# Side-chain swaps in a minibinder against a luciferase-like domain

The target was a luciferase-like domain-containing protein from the Terrabacteria group.

Target sequence: MDGRVWGSDAFTPLTWIAARTSTIKLGTAVAQMATRSPTTTAMHALTLDHLSGGRVMLGLGLSGPQVVEGWYGRPFPASPLASTREYVEVVRQVLRREAPVASDGRFHPLPYRGPDGTGLGKPLKPITREHEQDPAR

Starting binder sequence: SYAIASSMPNEDGQPGAVFIDQKRDKEAFVGFEDDYSLDRPLYYTDDNILYLLIEKDGDYKIIRAKI

Predicted complex (target, then binder):
């Protein structure tokens, strides 16, 4: 079995490990930015961090064009560094949970405002999780 | 709780990762020798020592950086 054929999801194995451990840190194998929106990635990280009692470290990566287009079926970004910076900034906004998440960026606009969209998207704020809404909870 | 490591070369094209300590709002670059890439963050200590697993062509090693 090689890694290209059998590549594991970055989050699923860590959920299993989190349930079976109590103190070790849980670093994701790099979550591929081509496969998930930045808000989806941040939601996975927040959920696992909550379930694990704060032990998650998020790893992110962008594969080369052959993998991004050949395996994930997404266009490889024209400016990979800028795309990565936009992605990371959206993730950071979600993790901060201080304001509705928004990006005027070229690669990861939020809300989506492309011509094939409805135009109904609005900036949205992540819902505060139970233990963060009330420390006693 | 919120530590992020993103595989990303620096401005000179050196392979590496950008590490973000979200709580302290700090960012640091950790450069890799050769064409290693980030596999995953392993551990980040209270003394700001970061451990990363890096990989090149199936060869793995752990590196340590003070942030």
């Amino acid at each position: 079995m090689d890694g290209r054929v059998w590549g594991s999801d970055a989050f699923t194995p860590l959920t299993w490990i989190a349930a079976r451990t109590s103190t070790i840190k849980l670093g994701t194998a790099v979550a591929q930015m081509a496969t998930r929106s930045p808000t989806t990635t941040a939601m996975h990280a927040l959920t696992l961090d909550h379930l694990s009692g704060g032990r998650v470290m998020l790893g992110l990566g962008l594969s080369g064009p052959q993998v991004v287009e050949g395996w994930y079926g997404r266009p490889f970004p024209a400016s990979p560094l800028a795309s990565t910076r936009e992605y990371v900034e959206v993730v950071r906004q979600v993790l901060r949970r201080e304001a509705p998440v928004a990006s005027d960026g070229r690669f990861h606009p939020l809300p989506y405002r492309g011509p094939d969209g409805t135009g109904l998207g609005k900036p949205l704020k992540p819902i505060t999780r139970e233990h963060e809404q009330d420390p006693a909870r | 709780s919120y530590a992020i490591a993103s595989s990303m070369p620096n401005e000179d094209g050196q392979p590496g990762a950008v590490f973000i300590d979200q709580k302290r709002d700090k960012e640091a670059f950790v450069g890799f020798e050769d064409d290693y890439s980030l596999d995953r963050p392993l551990y980040y200590t209270d003394d700001n020592i970061l451990y990363l697993l890096i990989e090149k062509d199936g060869d793995y090693k752990i590196i340590r950086a003070k942030i």

All structures and outcomes here were computed rather than measured, with each swap judged by its predicted effect on the interface.

## Round 1: A3N/P41T

We began with A3N/P41T, which underperformed the starting design by a wide margin in silico. Binder loop residue A3 had rested against target M57 and shared a backbone hydrogen bond with target L58, while P41, on the binder's fourth strand, lay against target M57 and G59. The variant could not be placed reliably, so neither swap could be singled out, and both were dropped.

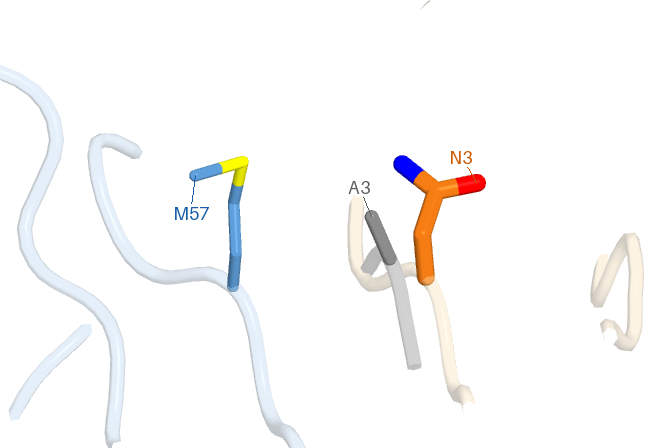
A3N beside target M57, with the old side chain in gray, the new one in orange and the target in blue. The close-ups each come from a single predicted structure, whose polar contacts are dashed; the discussion ignores those that don't recur across predictions.

## Round 2: L42P/Y43F

With L42P/Y43F, predicted affinity fell steeply. On the binder's fourth strand, L42 had only grazed target K25 and M57, and Y43 had leaned on that lysine. No dependable pose emerged for the variant. Proline lacks a backbone amide hydrogen and may have disrupted the strand, though its effect was not separated from that of Y43F. The starting design stayed.

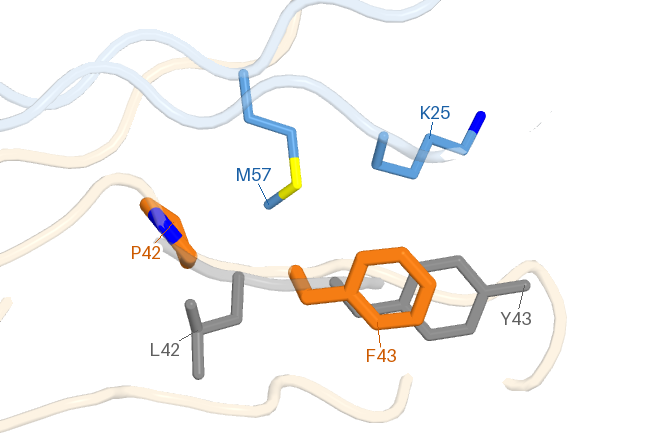
L42P/Y43F laid onto the earlier design's pose, with target K25 and M57.

## Round 3: A5W

Next came A5W, which underperformed the starting design in silico and was discarded. A5, on the binder's first strand, had formed backbone hydrogen bonds with target L58 and L60, as neighbouring strands do in a sheet. The variant's placement was uncertain, but a plausible reading is that such close pairing left too little room for tryptophan.

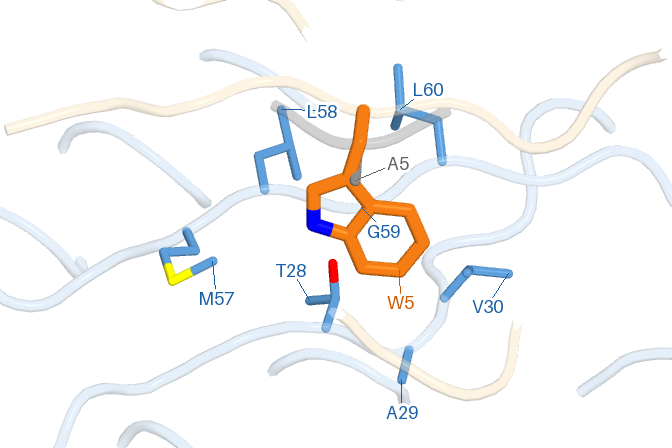
A5W among target T28, A29, V30 and M57 through L60.

## Round 4: S6V

One position along, S6V raised predicted affinity sharply. The binder's serine had made only glancing contact with target M33, L60, T84 and V88, whereas valine nestled against L60 and V88. Binder Y2 also gained a hydrogen bond to target D49.

Why might so small a swap matter? Valine favors strand geometry, and it probably suited this nonpolar patch between a target strand and helix better than a hydroxyl did. This became the best design so far.

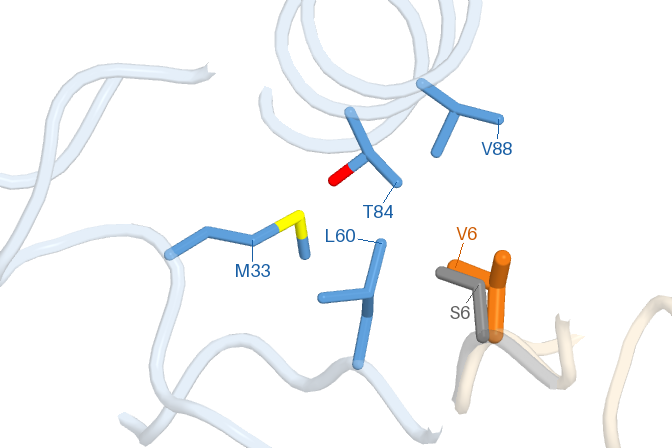
S6V with target M33, L60, T84 and V88.

## Round 5: Y43D

Adding Y43D gave a variant that outperformed the best design so far in silico. Where the fourth-strand tyrosine had simply rested against target K25, aspartate formed a salt bridge with it. Binder Y44 gained a backbone hydrogen bond to K25 and contact with target M57. Meanwhile, binder Y2 lost its bond to target D49, and binder I4 its contact with target L58. Pairing opposite charges apparently outweighed those losses, and Y43D was carried forward with S6V.

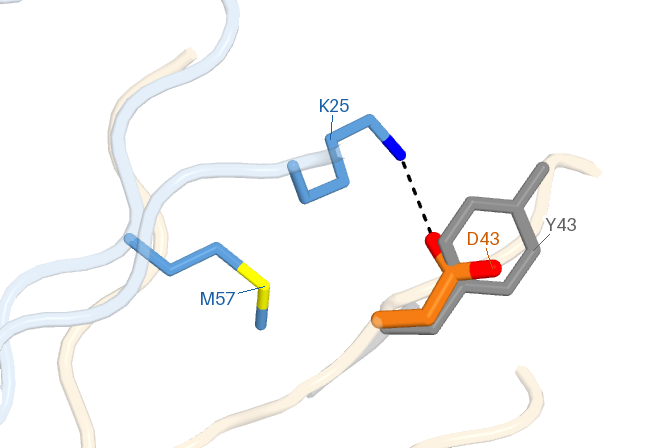
Y43D next to target K25 and M57.

## Round 6: D43I

At the same position, D43I sent predicted affinity far down. Isoleucine could not pair with the charge of target K25 and merely brushed target M57. Binder Y44 also lost its hold on both residues, suggesting that the aspartate had helped seat its neighbour. The swap was rejected.

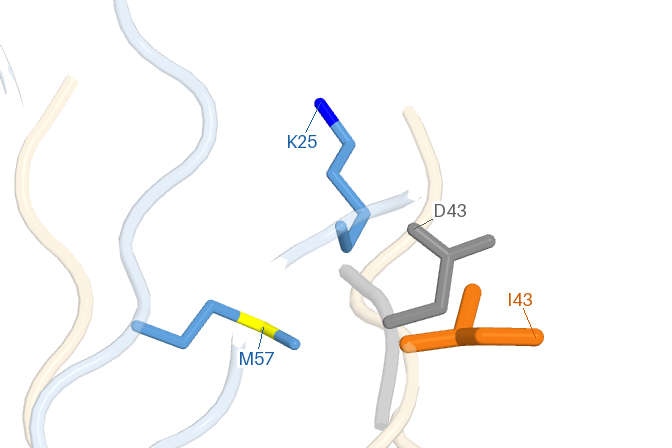
D43I with target K25 and M57.

## Round 7: D43L

D43L also underperformed the best design so far in silico, though less severely. Leucine only skimmed target K25 and M57, and the salt bridge and binder Y44's contacts vanished again. Differently shaped nonpolar side chains had now given up the same interactions, which pointed to the missing charge as the likely cause. D43 stayed.

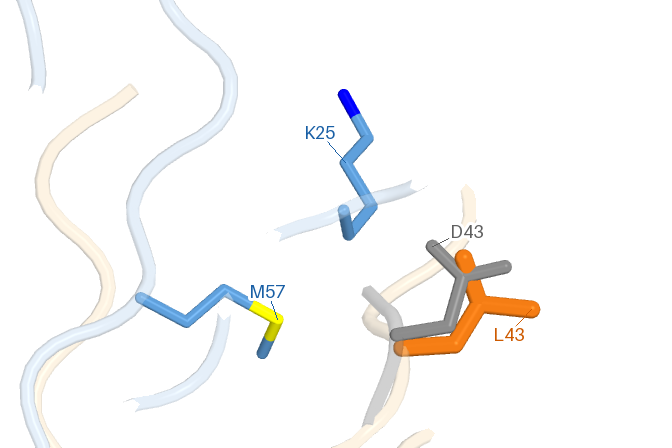
D43L alongside target K25 and M57.

## Round 8: V18Q

On the binder's second strand, V18Q left predicted affinity about level. Valine had scarcely reached target R85, and glutamine found no lasting partner. Binder M8 gained contact with R85, while binder E27 moved its salt bridge from R85 to target R92. Position 18 seemed peripheral to the interface, and the swap was not kept.

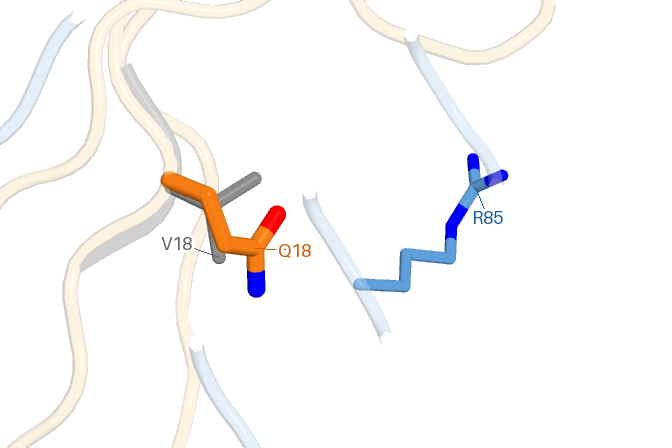
V18Q near target R85.

## Round 9: Q22S/R40L

The pair Q22S/R40L lowered predicted affinity. Binder loop residue Q22 had lain against target R92, hydrogen bonding to its side chain and backbone; serine instead touched target L95 and made a backbone hydrogen bond to target R96. On the fourth strand, R40 had contacted target A29, whereas leucine met target G27. Binder D21 gained a backbone hydrogen bond to R92, and binder Y44 parted from target M57. Either swap could have caused the decline, and neither was retained.

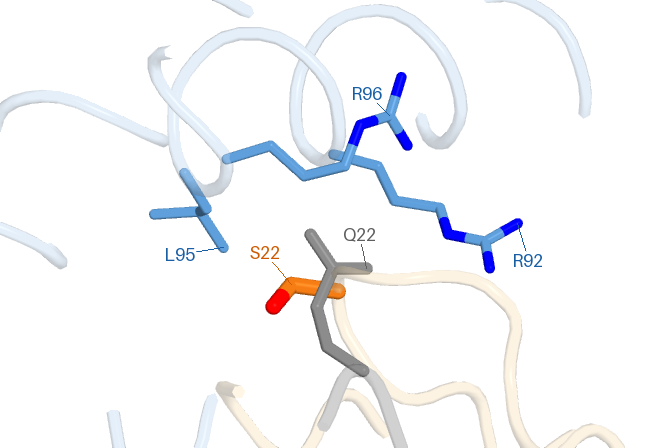
Q22S with target R92, L95 and R96.

## Round 10: S7D

S7D performed on a par with the best design so far in silico. Serine and aspartate alike joined the binder's first strand to target L60 by backbone hydrogen bonding. That link does not use the side chain, which probably explains why a new charge mattered so little. S7 remained.

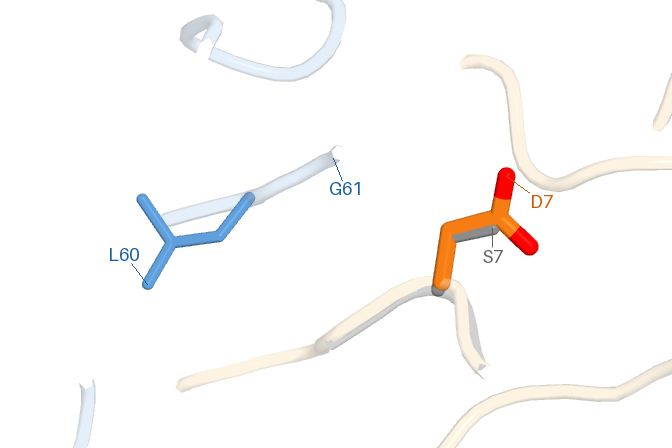
S7D beside target L60 and G61.

## Round 11: Q22V

With Q22V, predicted affinity hardly moved. The binder loop gave up glutamine's hydrogen bonds to target R92, but valine settled against target L95, and binder D25 gained a salt bridge with target R96. Either the gains offset the losses or those hydrogen bonds had contributed little. The swap was not adopted.

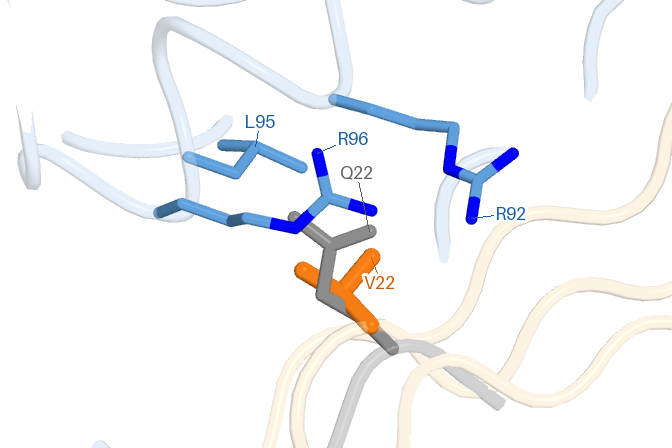
Q22V among target R92, L95 and R96.

## Round 12: S7A

S7A roughly matched the best design so far in silico. Alanine preserved the first strand's backbone link to target L60, just as aspartate had. With small polar, charged and nonpolar residues all faring alike, the main chain appeared to do the work here. Serine was again retained.

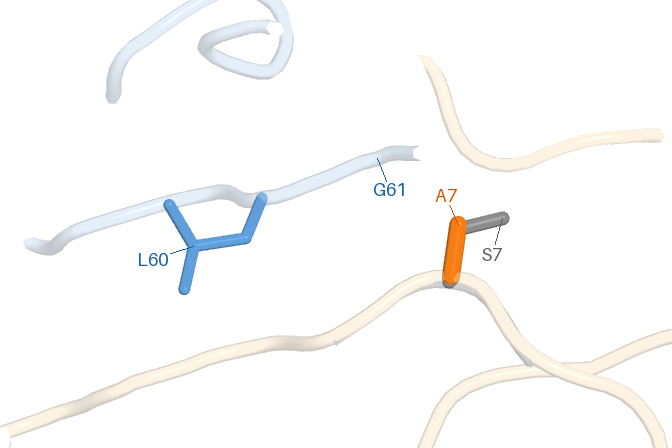
S7A with target L60 and G61.

## Round 13: A5K/V18Y

A5K/V18Y brought a large fall in predicted affinity. Binder A5 had paired with the backbone of target L58 and L60, and binder V18 had sat at the fringe of target R85. The variant gave no trustworthy pose. Crowding at position 5 would fit the earlier tryptophan result, but the tyrosine could also have contributed. Both swaps were set aside.

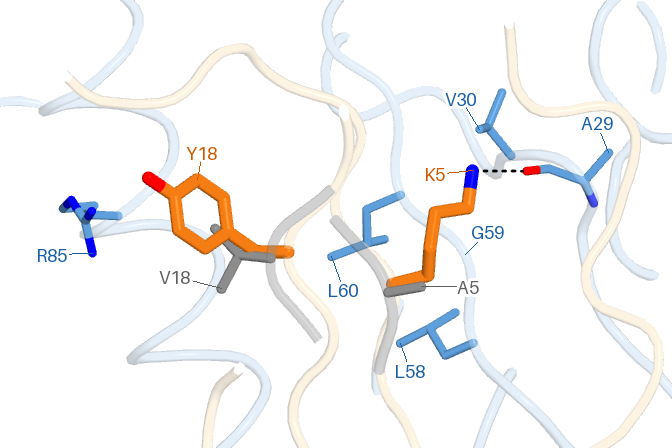
A5K/V18Y with target A29, V30, L58, G59, L60 and R85.

## Round 14: Y2I/A3D

Y2I/A3D, in the binder's N-terminal loop, outperformed the best design so far in silico. Tyrosine had contacted target L46 and L95; isoleucine kept those and also reached target A45, D49 and V56. Aspartate preserved the backbone bond to target L58 but lost alanine's contact with target M57. Elsewhere, binder I4 met L58 and binder F19 met M57, while binder Q22 loosened its grip on target R92.

Isoleucine may have fitted this largely nonpolar patch more snugly, but neither swap was tried alone. They went forward together.

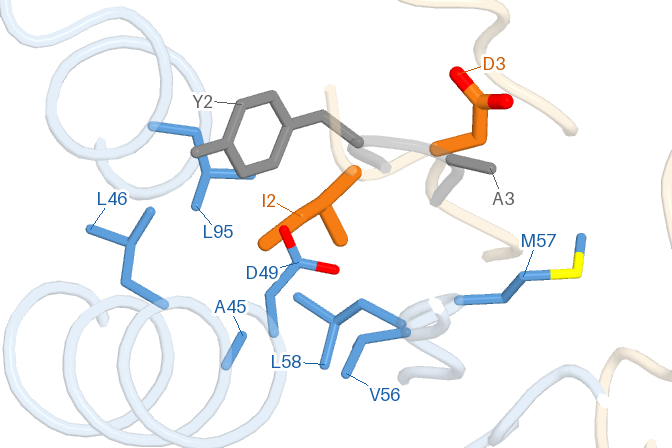
Y2I/A3D with target A45, L46, D49, V56, M57, L58 and L95.

## Round 15: D43W

On that background, D43W underperformed heavily in silico. Tryptophan traded the salt bridge with target K25 for contact with target M57 and G59. Further along the fourth strand, binder L38, D39 and R40 lost their hold on target V30 and A29, including a backbone hydrogen bond. New contacts, from binder P41 to V30 and from binder Q22 and E27 to target R92, evidently did not compensate. The bulky ring seemed to have displaced the strand, and D43 was kept.

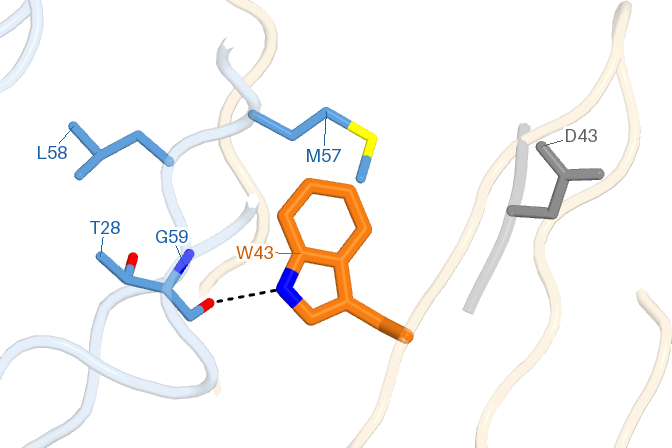
D43W with the old binder laid onto the new pose, showing target T28, M57, L58 and G59.

## Round 16: D39N

D39N left predicted affinity essentially unchanged. Asparagine maintained the fourth strand's backbone hydrogen bonding with target V30. Unlike binder D43, this aspartate had formed no salt bridge with the target, so its charge was probably dispensable. The swap was not carried forward.

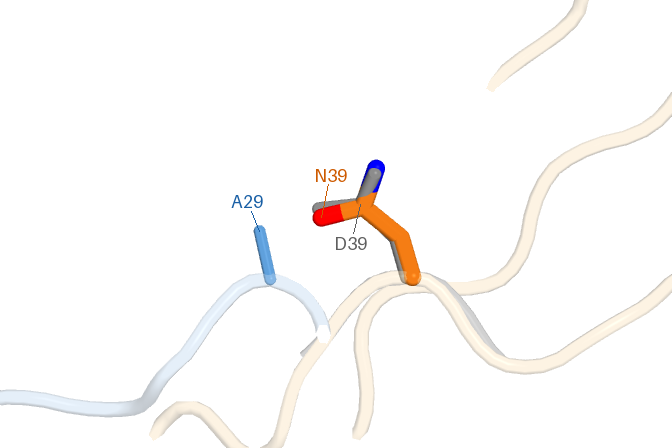
D39N near target A29.

## What the predictions favored

The best design overall carried Y2I/A3D/S6V/Y43D. It far outperformed the start in silico, and its interface was predicted with confidence.

Final binder sequence: SIDIAVSMPNEDGQPGAVFIDQKRDKEAFVGFEDDYSLDRPLDYTDDNILYLLIEKDGDYKIIRAKI

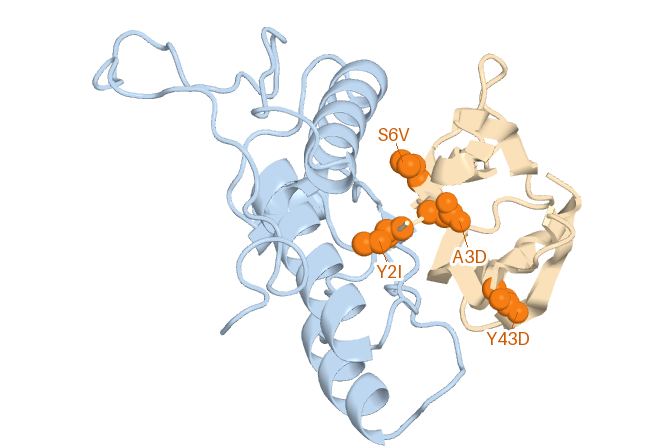
The whole final complex, with the target in pale blue, the binder in pale orange and the side chains that differ from the start as orange spheres.

So what did this target want? The modelled interface rested on backbone pairing, of binder positions 3, 5 and 7 with target L58 and L60, and of binder position 39 with target V30. Positions 7 and 39 tolerated the modest swaps tried, while position 5 did best as a small alanine.

Around that framework, the predictions favored a nonpolar valine at binder position 6, against target L60 and V88, and a negatively charged aspartate at 43, facing target K25. They also favored isoleucine at 2 and aspartate at 3, taken as a pair. Binder D25 and E27 formed salt bridges with target R92 and R85, though neither was varied, and single swaps at binder positions 18 and 22 made little difference.

The predictions argued against bulk at position 5, against replacing the aspartate at 43 with a nonpolar or aromatic residue and, more tentatively, against proline at 42.